User: The target is a putative pterin-4-alpha-carbinolamine dehydratase from Gammaproteobacteria.

Target sequence: MNMPTLQLTAEQLAQALDTLNKTKGGWSLQDDKLSKQYKFSDFQHAFGFMTICALYCEKVNHHPEWSNVYNRVNVQLTTHDAAGISDKDVALAQQMDDIFTMLAH

Starting minibinder sequence: MSEEITAEMVRKLIEETGVIYIASIEPIDETNEKGEPRLKVEFRDKSGSMKRISYPTADEALALFPGAREEVEEALKKQ

Modelled complex:
Amino acid sequence: MNMPTLQLTAEQLAQALDTLNKTKGGWSLQDDKLSKQYKFSDFQHAFGFMTICALYCEKVNHHPEWSNVYNRVNVQLTTHDAAGISDKDVALAQQMDDIFTMLAH
Amino acid sequence: MSEEITAEMVRKLIEETGVIYIASIEPIDETNEKGEPRLKVEFRDKSGSMKRISYPTADEALALFPGAREEVEEALKKQ
Repeated sequence: MNMPTLQLTAEQLAQALDTLNKTKGGWSLQDDKLSKQYKFSDFQHAFGFMTICALYCEKVNHHPEWSNVYNRVNVQLTTHDAAGISDKDVALAQQMDDIFTMLAH
Repeated sequence: MSEEITAEMVRKLIEETGVIYIASIEPIDETNEKGEPRLKVEFRDKSGSMKRISYPTADEALALFPGAREEVEEALKKQ
């Protein structure tokens, strides 16, 4: 049975933000999307981060809205078929933070 | 211990997997701190479902995609 993806309730979203921000922080709500900016030492590190994250995104078939200028990566996460932030966005946010922590930046 | 990412590692990963390729290169009216022009480069992944937009300088783009020299130079001429 294929269950629809549901957006988080306000209470669930607040708890998710608190959990995500326990370690590195920097997650917030911007335009009703889960948002963070990552900073790296140069373009190669920033783009390399995006490339490695892209492998995970392909695996789970969930992708961020993101861009890169020089050493910065801007990320916004939302789930369009849920019309909001879902558990898929929170999982991707955590994975991106894990990848960021693993890599020299 | 954190793992170090180099431009060569990223370039080889891209070339070997083909997970990311250049879809378009456009000039923009932006520069870095040294006054070097930036480009708007759209990348696609194999899924085709993602928009990835980066704003490298020409040197940054060519470090990762040396085969795109003609496309990069043509975009710079359109400024």

All structures and binding outcomes here are computational estimates, and none has been measured.

What does S54F do to the binder?

Model: Ser54, on the binder's third strand, has no contacts to assign, because the starting design cannot be placed reliably on the target. Computed binding goes down with phenylalanine. The mutant's placement is also uncertain, so contacts cannot explain the drop, and the start remains the running best.

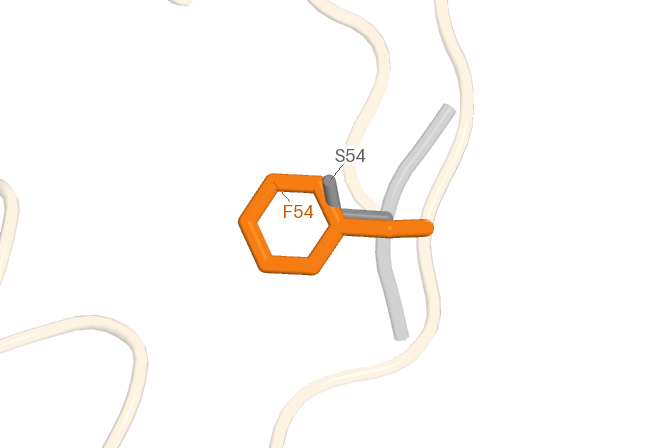
S54F, with the old binder laid onto the new pose, the old side chain gray and the new one orange; target residues, blue in close-ups, are too distant to be drawn here. The close-ups each come from a single predicted structure, whose polar contacts are dashed; the description keeps to bonds found in a majority of the models.

User: What about E3I?

Model: Glu3 lies in the binder's N-terminal loop, likewise without known partners. The mutant is predicted to bind far more tightly and becomes the running best. Ile3 rests against target Met102 and Leu103, and its backbone hydrogen-bonds to those of Met102 and Ala104. A nonpolar side chain probably suits this greasy stretch better than a carboxylate, helping the backbones pair.

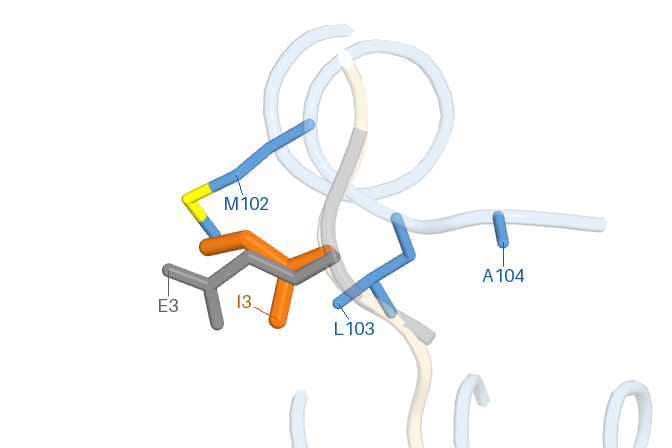
E3I beside target Met102, Leu103 and Ala104.

User: With Ile3 in place, how does T6S fare?

Model: Thr6, in the same loop, only grazes target Gln44. Computed binding stays about level, so the edit is not kept. Serine grazes Gln44 too, and binder Asp45 gains contact with target His63. The threonine methyl seems to contribute little.

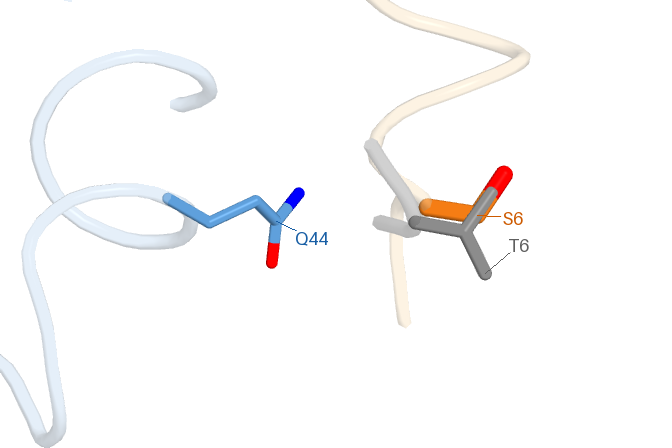
T6S near target Gln44.

User: And E4M?

Model: Binder Glu4 lies against target His45 and hydrogen-bonds to it. The edit is expected to reduce affinity and is dropped. Methionine merely brushes target His45 and Ala104, so it probably gives up a useful polar contact for little packing in return.

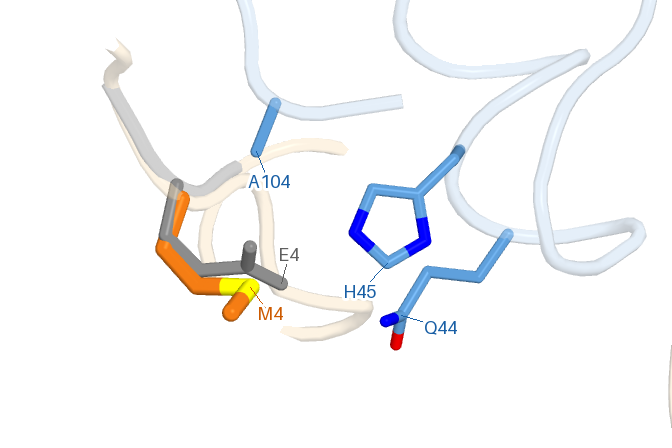
E4M with target Gln44, His45 and Ala104.

User: What happens with F65Y?

Model: Phe65, in a binder loop, leans on target Phe47. Tyrosine is predicted to destabilize the complex greatly, so phenylalanine stays. Tyr65 holds no consistent target contact, binder Val10 leaves target Gly48, and binder Asp45 loses its hydrogen bond to target His63. The added hydroxyl may be hard to accommodate in nonpolar surroundings.

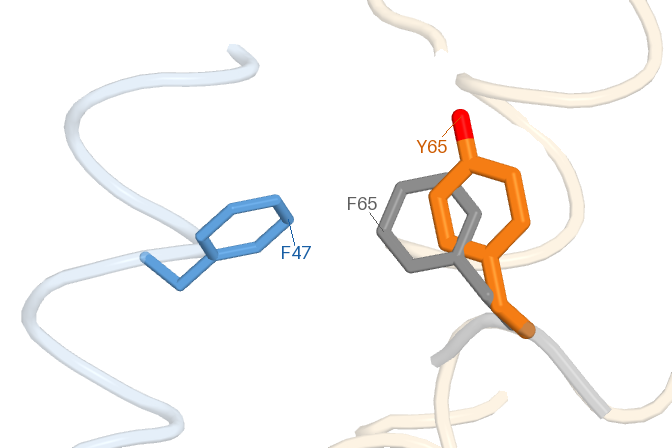
F65Y and target Phe47.

User: How does I5Y compare?

Model: From the binder's N-terminal loop, Ile5 nestles against target Gly48, Ile52 and Leu103, with a backbone hydrogen bond to Gln44. Computed binding goes down sharply, and the running best is unchanged. The mutant has no reliable docked position, plausibly because a long, polar-tipped ring cannot fit where isoleucine does.

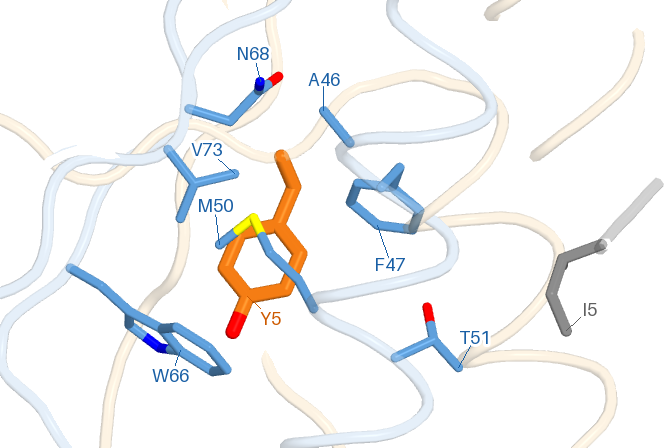
I5Y overlaid on the earlier pose, with target residues including Phe47, Met50, Thr51 and Trp66.

User: What does R38A do?

Model: Arg38 reaches from a binder loop to target Tyr70. The mutant is predicted to bind much more weakly and is set aside. Its placement becomes uncertain. Alanine probably lacks the reach to meet the ring, though losing arginine might also disturb the binder's own loop.

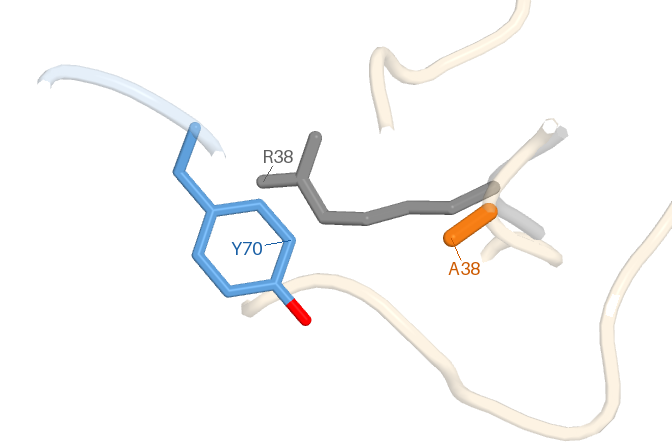
R38A overlaid on the earlier pose, with target Tyr70.

User: And Y55F?

Model: Tyr55, just past the binder's third strand, sits against target Val69. Removing its hydroxyl is expected to reduce affinity greatly, so tyrosine is retained. Phe55 touches target Val69 and Tyr70, but binder Ile3, Ala7 and Val10 lose contact with target Leu103, Gln44 and Thr51, respectively. The binder may shift as a whole, although the contacts do not show why the hydroxyl matters.

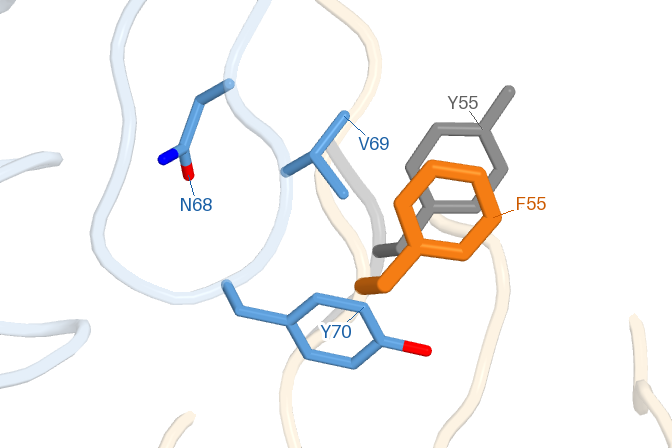
Y55F alongside target Asn68, Val69 and Tyr70.

User: What comes of A7L?

Model: Ala7, in the binder's first helix, touches target Gln44. Predicted affinity is essentially unchanged, and alanine stays. Leucine meets the same glutamine, while binder Phe65 slips off target Phe47. The extra bulk apparently finds no new partner.

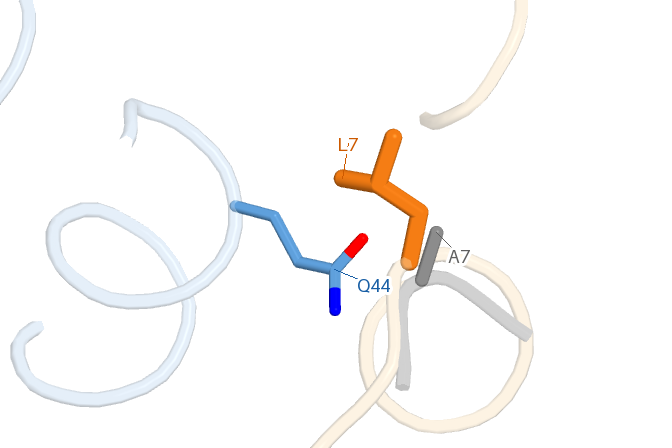
A7L next to target Gln44.

User: How about P56I?

Model: Pro56, in the loop after the binder's third strand, rests on target Phe43. The edit is predicted to destabilize the complex and is not carried forward. Isoleucine keeps that contact, and binder Arg52 and Glu60 gain packing with target Phe47 and Tyr70, respectively. However, binder Ile3 and Glu4 lose packing with target Met102 and His45, and the backbone bond from binder Ile5 to target Gln44 disappears. Proline's rigidity may help keep both regions seated at once.

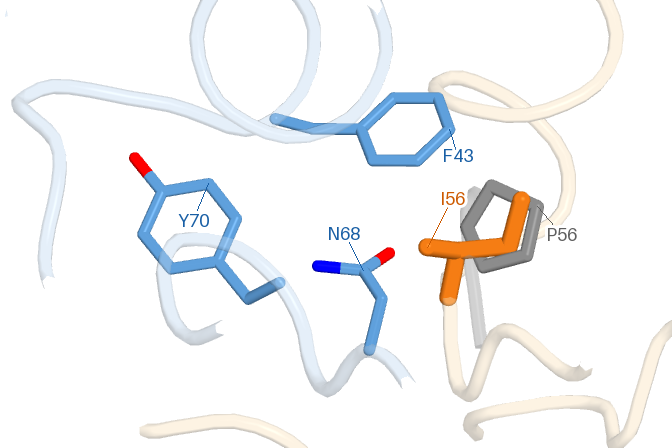
P56I with target Phe43, Asn68 and Tyr70.

User: What is the effect of L13F?

Model: Leu13, on the binder's first helix, meets Leu55 on a target helix. Computed binding goes down steeply, so leucine remains. No dependable arrangement emerges for the mutant, which suggests that a rigid ring fits poorly between these helices.

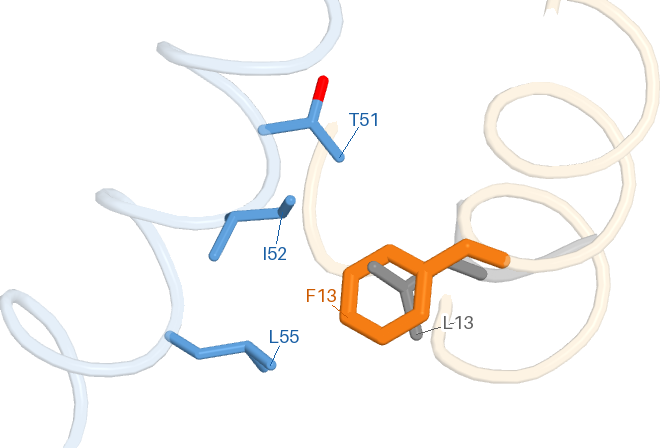
L13F near target Thr51, Ile52 and Leu55.

User: And V10F?

Model: Val10, on the same binder helix, fits against target Phe47, Gly48 and Thr51. This mutant is predicted to bind far more weakly and is discarded. It cannot be positioned with confidence. The target's glycine probably allows a close approach that leaves room for valine but not for a phenyl ring.

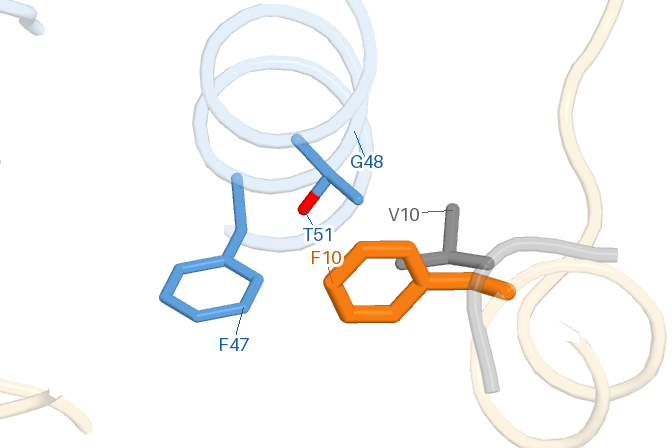
V10F with target Phe47, Gly48 and Thr51.

User: What does A63L change?

Model: Ala63, in the binder's second helix, has no lasting contact with the target. The edit is expected to enhance affinity and joins E3I in the running best. Leu63 reaches target Gln44, binder Ile5 switches its backbone bond from target Gln44 to His45 and packs there, and binder Leu13 meets target Ile52. Binder Ile3 and Glu4 give up packing with target Met102 and His45. The gain could come from leucine's longer reach, this resettling, or both.

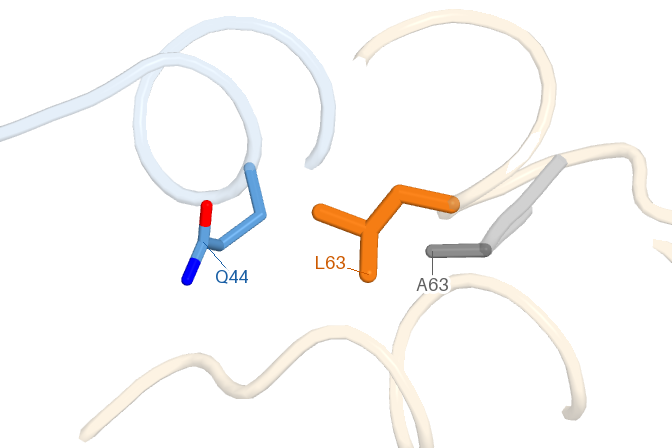
A63L beside target Gln44.

User: On that background, what about R52M?

Model: Arg52, on the binder's third strand, lies against target Phe47, Met50 and Trp66, hydrogen-bonding to Thr51 and to the backbones of Phe47 and Met50. Computed binding goes up greatly, making this mutant the running best. Met52 keeps the same packing partners without the hydrogen bonds, so this hydrophobic patch probably prefers a flexible, neutral chain to a buried charge. Binder Leu13 trades target Ile52 for Leu55, and binder Met50 meets target His63. Binder Asp45 also parts from target Glu58, which may relieve repulsion between the acids.

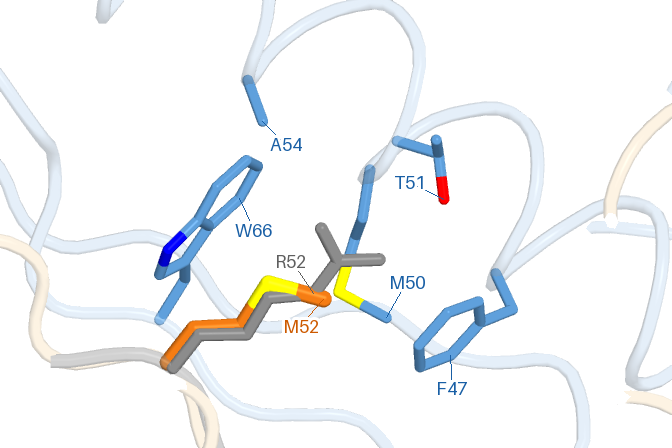
R52M among target Phe47, Met50, Thr51, Ala54 and Trp66.

User: With Met52 included, how does I53K do?

Model: Binder Ile53 pairs its backbone with Trp66 and Asn68 on a target strand. The mutant is predicted to bind about as tightly, and the running best stands. Lysine preserves the pairing and adds contact with target Ser67, to no evident benefit. The backbone seems to do the work here.

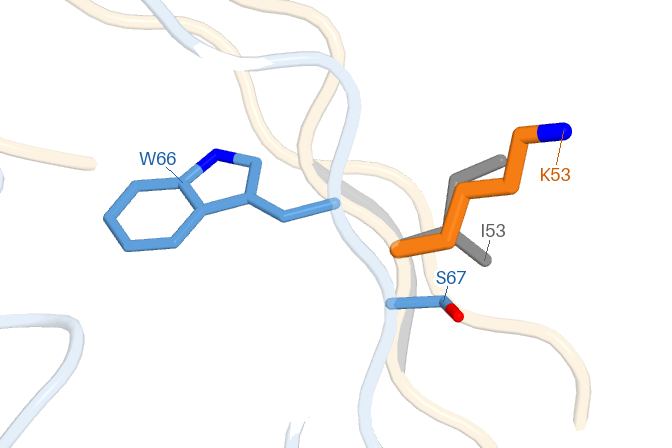
I53K alongside target Trp66 and Ser67.

User: And E60K?

Model: Glu60, in the binder's second helix, touches target Phe43. Reversing the charge leaves computed binding much the same, so glutamate stays. Lysine touches target Phe43 and also Tyr70, suggesting that either long side chain can lie here regardless of its charge.

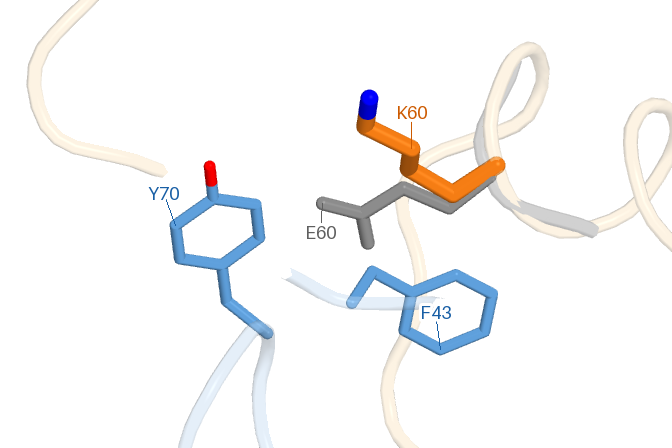
E60K near target Phe43 and Tyr70.

User: What happens with I53T?

Model: Binder Ile53 again starts with its backbone bonds to target Trp66 and Asn68. No real change in affinity is expected, and the edit is left out. Threonine retains those bonds, though binder Ile5 loses packing with target His45. As with lysine, strand pairing appears to matter more than the side chain.

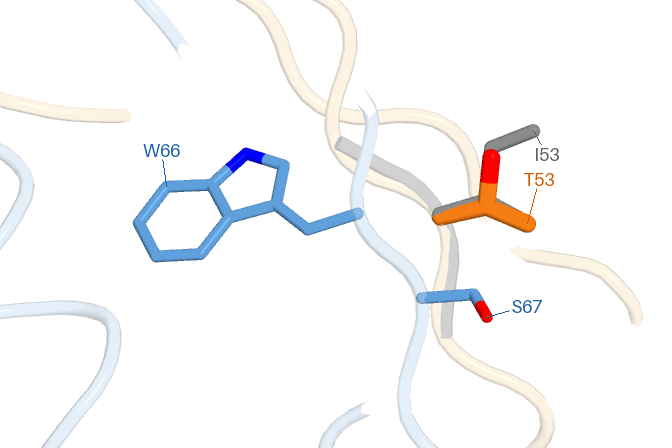
I53T with target Trp66 and Ser67.

User: How does S2T fare?

Model: Ser2, near the binder's N-terminus, touches target Ala104. The predicted stability of the complex holds steady, so serine is kept. Threonine extends the contact to target Met102 and Leu103, but packing at a chain end may be too loose to add much.

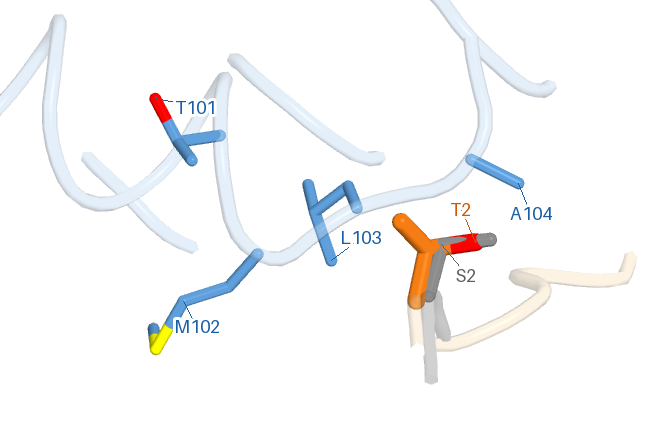
S2T beside target Thr101, Met102, Leu103 and Ala104.

User: What about Y55L?

Model: In the running best, binder Tyr55 lies against target Val69 and pairs its backbone with that of target Asn68. Leucine is predicted to destabilize the complex severely and is not adopted. The mutant has no trustworthy placement. Since phenylalanine also fares badly, hydrophobicity alone seems insufficient here, and the whole phenol group may be needed.

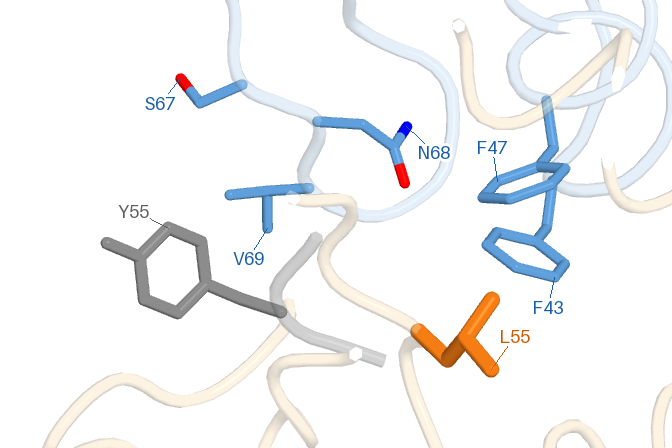
Y55L overlaid on the earlier pose, with target Phe43, Phe47, Ser67, Asn68 and Val69.

User: Which design ranks highest overall?

Model: E3I/R52M/A63L, which is predicted to bind far more tightly than the start.

Its sequence: MSIEITAEMVRKLIEETGVIYIASIEPIDETNEKGEPRLKVEFRDKSGSMKMISYPTADEALLLFPGAREEVEEALKKQ

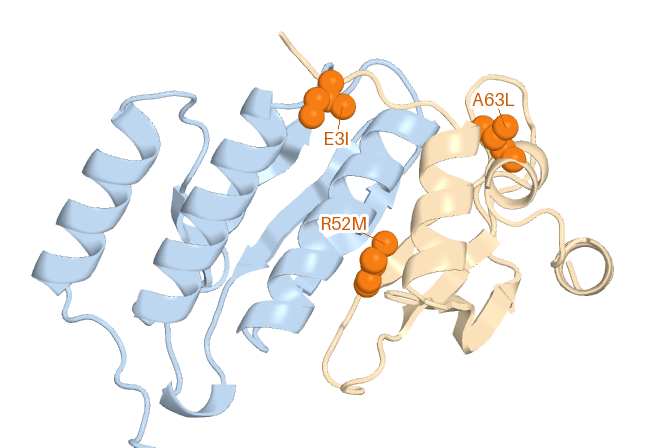
The whole final complex, with the target pale blue, the binder pale orange and the side chains that differ from the start as orange spheres.

User: What does this target want from a binder?

Model: The predictions favor nonpolar side chains of moderate size on its hydrophobic patches, supported by backbone pairing. The largest gains come from replacing charged binder residues: Ile3 suits the target's tail around Leu103, and Met52 suits target Phe47, Met50 and Trp66. Binder Leu63 helps less, and its contact with target Gln44 is not evident in the final complex.

They also favor keeping binder Ile5, Val10 and Leu13 aliphatic along the target helix that runs through Gly48 and Leu55, with binder Phe65 against target Phe47. Near target Val69 and Phe43, the binder's Arg38, Tyr55 and Pro56 outrank the replacements tried, as does binder Glu4, which hydrogen-bonds to target His45. Binder position 53 pairs with the target strand through its backbone and accepts varied side chains, while positions 2, 6, 7 and 60 tolerate the edits tried.

The predictions argue against aromatic rings at binder positions 5, 10 and 13, a hydroxyl on the ring at 65, shortening 38 to alanine, and replacing tyrosine at 55. Phenylalanine at 54 is also disfavored, though that comparison involves only designs whose placement is uncertain.